Fitting a nanobody to a Loigolactobacillus regulator

A phenylalanine sits on one of the target's helices, with leucines nearby and a glutamate and an arginine close at hand. It marks a partly oily, partly charged site on a putative transcription regulator from Loigolactobacillus. The binder was a nanobody, and residues are numbered sequentially along each chain.

Target: MDNYTLGNSVSLKLLNDKWAGIIIANLDETPSDFMNLREKVHGLSTLNLFNEVSKLNQFNLLDLTEDRRIALTNSGSSFKNILSELNRWGNQHANLKLVAEY

Starting nanobody: EVQLQASGGGLVQAGGSLRLSCAASGSIVRILYMAWYRQSPGKERELVAKSLLRRIEYADSVKGRFTISNDAAKNTVDLQMNSLKPEDTAVYYCNANVLYERGGPVEWKNVWGQGTQVTVSS

In silico complex, binder last:
Amino acid sequence: MDNYTLGNSVSLKLLNDKWAGIIIANLDETPSDFMNLREKVHGLSTLNLFNEVSKLNQFNLLDLTEDRRIALTNSGSSFKNILSELNRWGNQHANLKLVAEY
Amino acid sequence: EVQLQASGGGLVQAGGSLRLSCAASGSIVRILYMAWYRQSPGKERELVAKSLLRRIEYADSVKGRFTISNDAAKNTVDLQMNSLKPEDTAVYYCNANVLYERGGPVEWKNVWGQGTQVTVSS
Repeated sequence: MDNYTLGNSVSLKLLNDKWAGIIIANLDETPSDFMNLREKVHGLSTLNLFNEVSKLNQFNLLDLTEDRRIALTNSGSSFKNILSELNRWGNQHANLKLVAEY
Repeated sequence: EVQLQASGGGLVQAGGSLRLSCAASGSIVRILYMAWYRQSPGKERELVAKSLLRRIEYADSVKGRFTISNDAAKNTVDLQMNSLKPEDTAVYYCNANVLYERGGPVEWKNVWGQGTQVTVSS
């Protein structure tokens, strides 16, 4: 396949960011505190978490309030479902041992 | 320490324009939002415009006349005020919520600048 649609190009940029998936998995449409998210996302500094949240906001996947609460948008919840389906497919169909070595 | 410096106020005739500028200084690492508020004598401080990441809010009374813009590289936020009315007469305050560093872990801080007077004569 020599070309991607515009939609595939955007989606692949998000999928290529491992922190995006982890952050989205730890959110829902109910606003939650930024520092609570920080505690759930190990290995990411406060600065780098803010950078990732800002990027996801730029993609319209989440909203961040002035009191630093974060909630998924409708687009963010839709993407979270896509990630969940990808995880289910991988667990059912992929050779996880080979992928872990890769 | 984080500080906000507001400037650009003054006296202008109705229908005129002014541009306010707010510069943030200190050990700022990131800015969550920058905003302009105003306070007229005998009234409570009210939001005029806020820039929070990709969202911009305006008070209904200034929509179409005022424009907020920011420059993350310079840590500044400006408020372009066009078609000024006597009702816009107030002390204008800038406000920011920032992530800053004091030689240890980064922390969030909400900071207010000193006000700048805007007076619109009829």

All structures and binding effects here were computed, and none was measured. Each variant was built on the best design so far, the working design, and compared with it.

The first variant was L99H, in CDR3. The predicted call was much weaker binding. The leucine had rested against the target's T46 and L47, and with histidine the nanobody had no reliable placement. A polar ring was probably a poor partner for that oily spot.

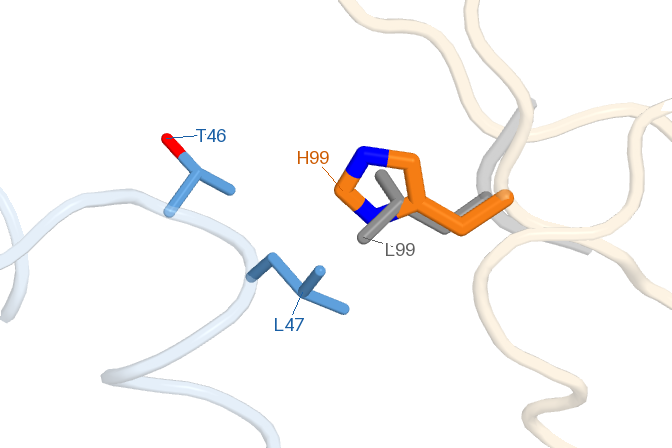
L99H beside the target's T46 and L47, with the old side chain gray, the new one orange and target residues blue. Dashes in these pictures mark polar contacts in a single prediction; the text goes by what most predictions agree on, which may be fewer bonds.

The L53D variant, in CDR2, was judged likely to bind far less avidly than the working design. The leucine had lain against the target's N57 and L64, while the aspartate version could not be docked convincingly. Burying a charge beside a leucine may have cost too much.

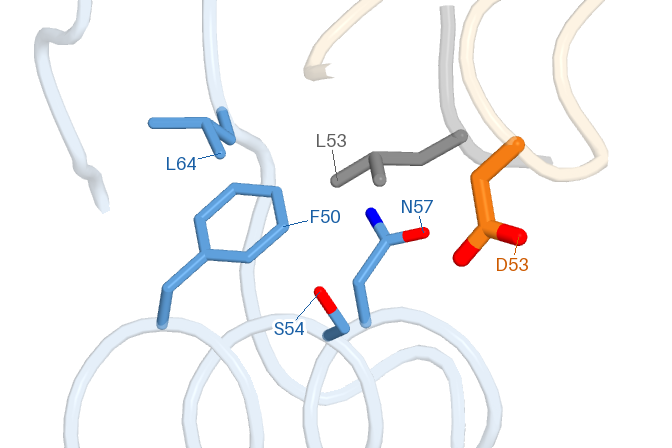
L53D laid onto the earlier pose, with the target's F50, S54, N57 and L64.

K50P and R55K, together in CDR2, were expected to lose a great deal of affinity. The binder's K50 had formed a salt bridge with the target's E66, and R55 had only grazed L64 and T65. No dependable complex emerged. Proline removes the charge and constrains the backbone, making it a plausible culprit, though it was not tested alone.

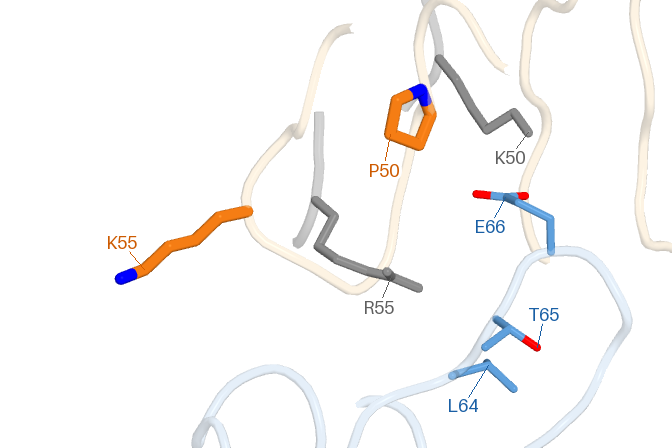
K50P and R55K near the target's L64, T65 and E66.

The binder with L52P in CDR2 and L99I in CDR3 was modelled as binding much less avidly. L52 had leaned on the target's T65 and E66, and L99 on T46 and L47. The variant's position was uncertain. Either a kinked backbone or isoleucine's different branching could have spoiled the fit.

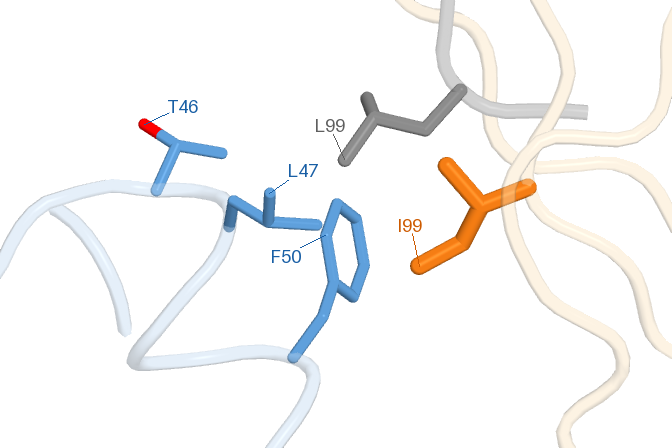
L99I with the target's T46, L47 and F50.

Against the working design, R55L in CDR2 was predicted to leave a far poorer binder. The arginine had merely brushed the target's L64 and T65, yet with leucine no trustworthy arrangement appeared. Such light contact did not explain the loss, although the missing positive charge may have mattered.

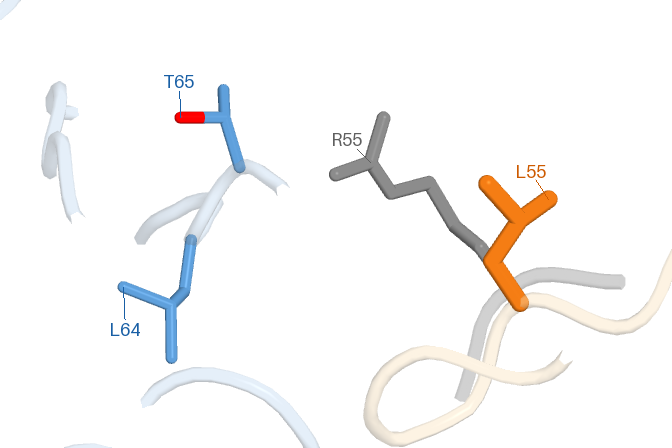
R55L next to the target's L64 and T65.

For Y33H, in CDR1, the predicted call was reduced binding. The tyrosine had pressed against the target's E66, and the histidine version did not settle clearly on the site. Its smaller ring perhaps covered the glutamate less well.

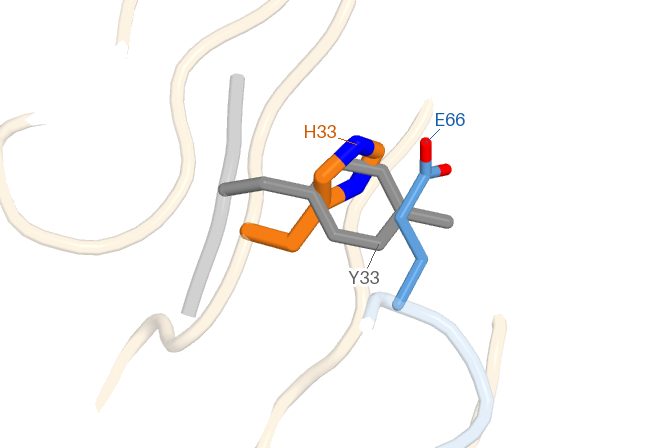
Y33H and the target's E66.

The variant pairing L52F in CDR2 with W108D in CDR3 was rated likely to bind far less avidly. L52 had met the target's T65 and E66, while W108 had spread across F34, F50 and R68. The resulting complex was doubtful. Replacing a broad aromatic ring with a small acid probably hurt, but the bulkier residue at 52 could have contributed.

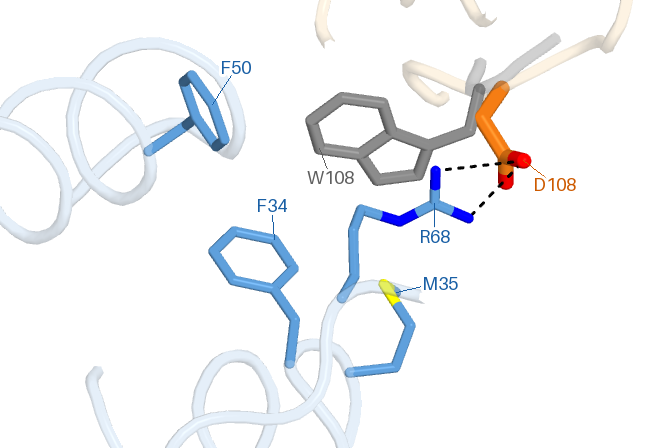
W108D among the target's F34, M35, F50 and R68.

L32E, in CDR1, was expected to lose affinity heavily. The leucine had nestled among the target's F50, L64, E66 and R68, and glutamate left no credible binding mode. It would have put a negative charge against oily side chains and beside another acid, which the nearby arginine apparently could not offset.

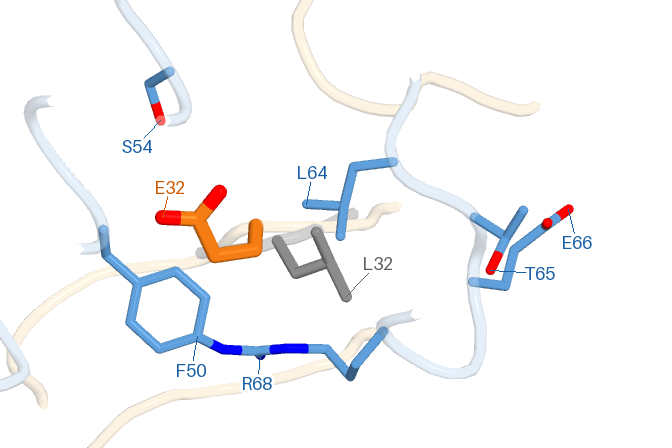
L32E with the target's F50, S54, L64, T65, E66 and R68.

The binder with V29F, in CDR1, was modelled as binding more avidly, and it became the working design. The valine had touched the target's L47, but the phenylalanine made no lasting contact. Instead, the binder's I28 took up L47, R30 added packing against N51, and the backbone of R54 gained a hydrogen bond to N57. The benefit seemed indirect, perhaps from a reshaped loop.

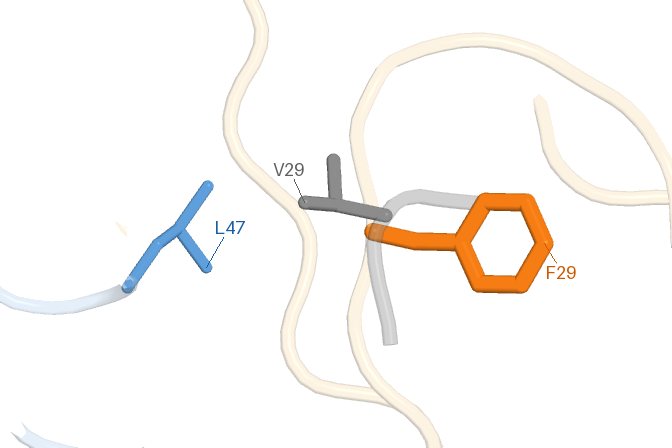
V29F near the target's L47.

Against this new working design, L32A with Y33G in CDR1 was predicted to leave a much poorer binder. L32 had been touching the target's F50, L64 and E66, and Y33 had covered E66. The trimmed nanobody could not be placed with confidence. Shrinking both neighbors presumably hollowed out the middle of the interface.

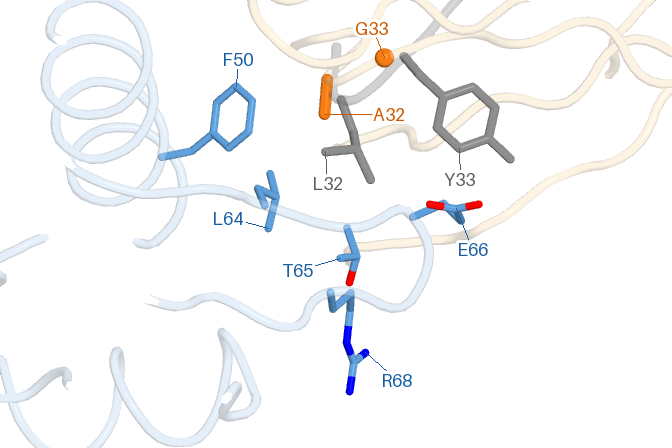
L32A and Y33G facing the target's F50, L64, T65, E66 and R68.

Next came R54T in CDR2 with Y100E in CDR3. The predicted call was enhanced binding, and both were carried forward. The arginine had packed and hydrogen bonded with the target's N57 and N60. Threonine hydrogen bonded to N57 and rested on Q58, while the binder's R55 gained a hydrogen bond to the backbone of L64. Position 100 had no persistent contact before or after. A short polar residue may have suited this amide-rich edge, but neither change could be credited alone.

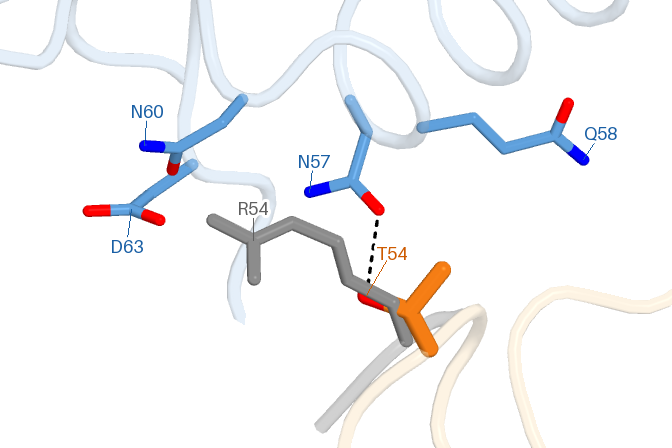
R54T with the target's N57, Q58, N60 and D63.

The Y33I variant, in CDR1, was judged likely to bind far less avidly than the working design. Tyrosine had still been lying against the target's E66, and isoleucine gave no well-defined complex. A branched aliphatic side chain probably could not stand in for the long, flat ring.

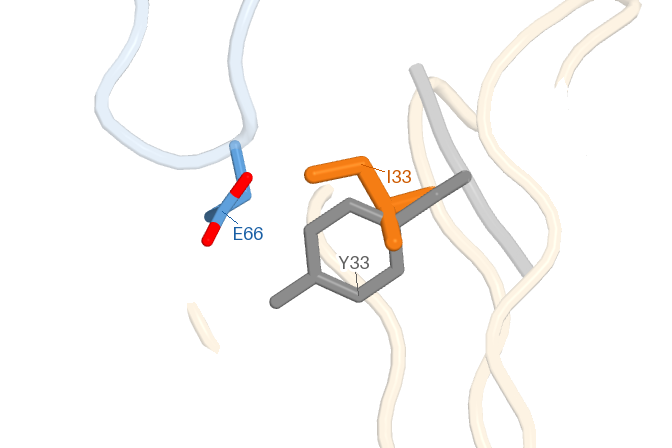
Y33I beside the target's E66.

Y33D, at the same position, was expected to lose affinity. The nanobody adopted a different pose, in which the aspartate only skimmed the target's N57 and L64 in place of tyrosine's contact with E66. Repulsion between the two acids may have encouraged the move.

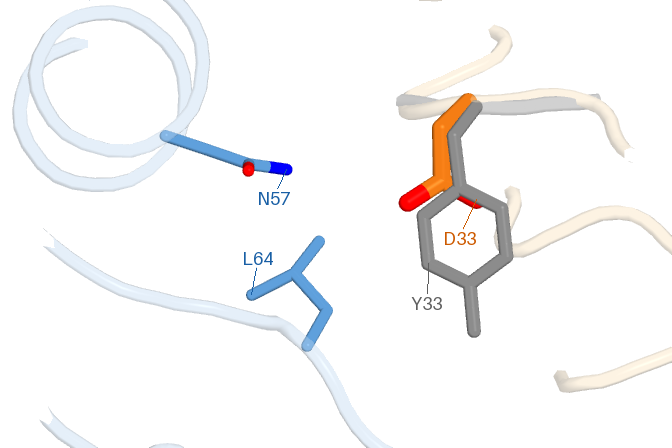
Y33D with the target's N57 and L64, the old binder laid onto the new pose.

The binder with I31L in CDR1 and W108Y in CDR3 was modelled as binding much less avidly. I31 had hardly reached the target's F50, whereas W108 had covered F34, M35, F50 and R68. No convincing fit was found. Tyrosine may have been too small for that patch, though an effect of I31L on its loop could not be excluded.

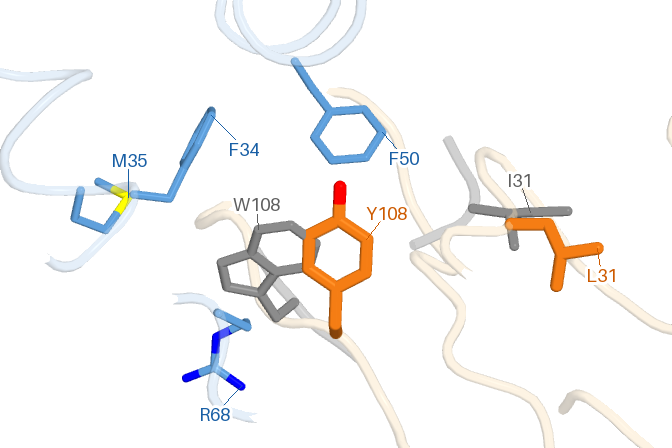
W108Y and I31L with the target's F34, M35, F50 and R68.

Against the working design, L32A with Y33M in CDR1 was predicted to leave a poorer binder. Alanine kept leucine's contact with the target's F50 but lost L64 and E66, and methionine dropped tyrosine's hold on E66. Elsewhere, the binder's L52 picked up L64 and T65 and L53 reached F50, while W108 lost M35. The CDR2 leucines seemed to fill in, but only partly.

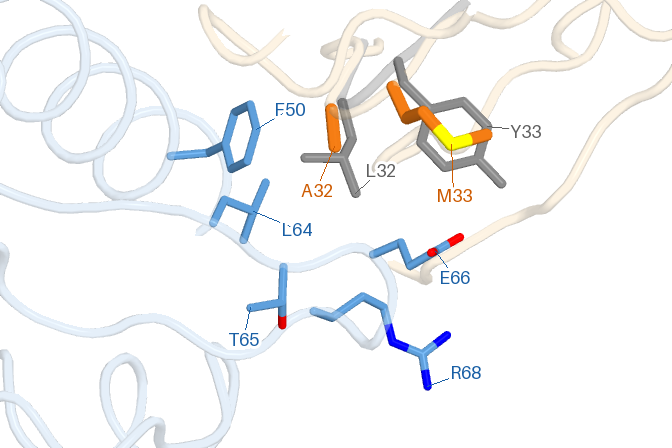
L32A and Y33M near the target's F50, L64, T65, E66 and R68.

For N97F, in CDR3, the predicted call was sharply reduced binding. The asparagine had hydrogen bonded to the target's R68, and with phenylalanine the docking became unreliable. The ring could not make that bond and may have crowded the arginine too.

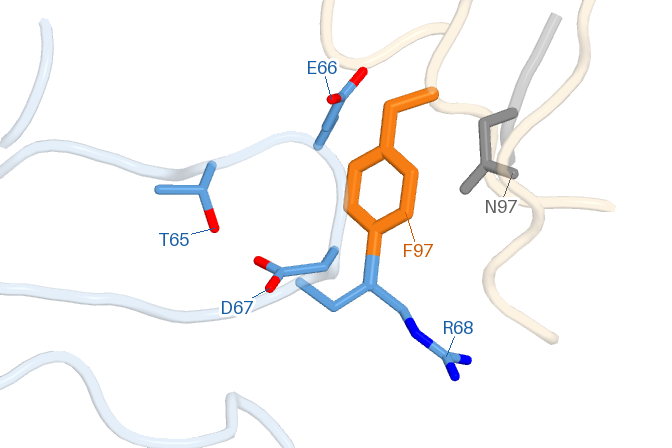
N97F with the target's T65, E66, D67 and R68.

The R55K variant, this time alone, was rated likely to bind about as well as the working design, which stayed unchanged. By now this CDR2 arginine had a salt bridge to the target's D63 as well as its bond to the L64 backbone. Lysine held neither consistently, so those contacts seemed dispensable. Retaining the positive charge may have been enough.

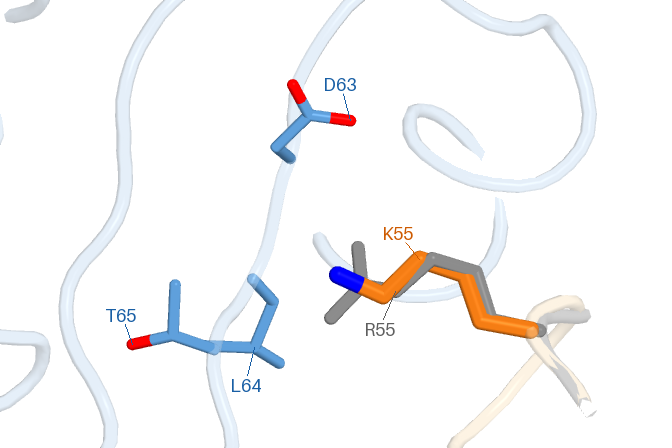
R55K beside the target's D63, L64 and T65.

N97D, in CDR3, was expected to gain affinity, and it was kept. Asparagine's hydrogen bond with the target's R68 became a salt bridge, and the binder's L32 again packed against that arginine. Aspartate has nearly the same shape as asparagine, so it probably added a complementary charge without disturbing the fit.

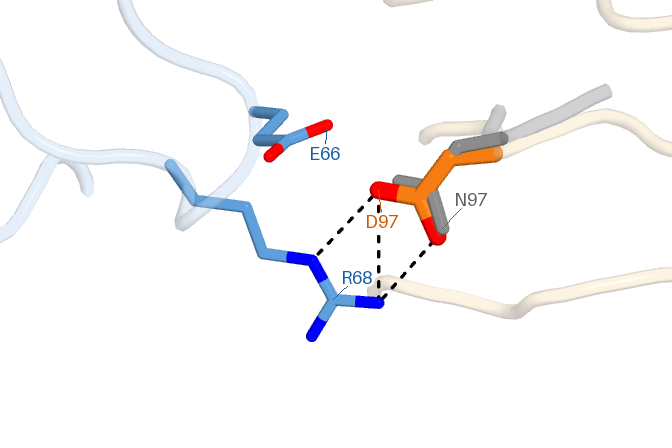
N97D with the target's E66 and R68.

The best design overall carried V29F, R54T, N97D and Y100E. It was predicted to bind far better than the starting nanobody, with moderate confidence in the modelled interface.

Final nanobody: EVQLQASGGGLVQAGGSLRLSCAASGSIFRILYMAWYRQSPGKERELVAKSLLTRIEYADSVKGRFTISNDAAKNTVDLQMNSLKPEDTAVYYCNADVLEERGGPVEWKNVWGQGTQVTVSS

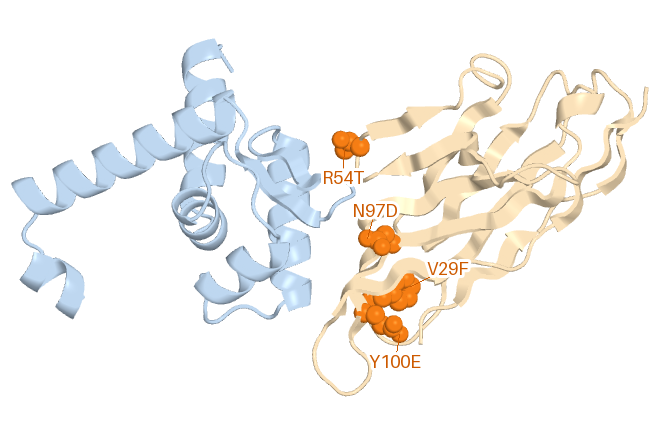
The final complex, with the target pale blue, the binder pale orange and the side chains that differ from the start as orange spheres.

The predictions favored hydrophobic cover for the target's F34, M35, L47, F50 and L64. That came chiefly from the binder's leucines at 32, 53 and 99 and tryptophan at 108, helped by I28, R30 and V106. They also favored matched charges, with the binder's D97 facing R68, K50 facing E66, and a positive residue at 55 near D63. Tyrosine at 33, against E66, beat every replacement tried. Phenylalanine at 29 appeared to help indirectly, while threonine at 54 and glutamate at 100 were supported only as a pair.

The predictions argued against acids at binder positions 32, 33 and 53, histidine at 99, leucine at 55 and a bulky ring at 97. Prolines at 50 or 52 and smaller residues at 108 also looked risky, though they were tried only alongside other changes. The favored binder kept oily side chains on the target's oily patch and placed charges where an opposite charge could meet them.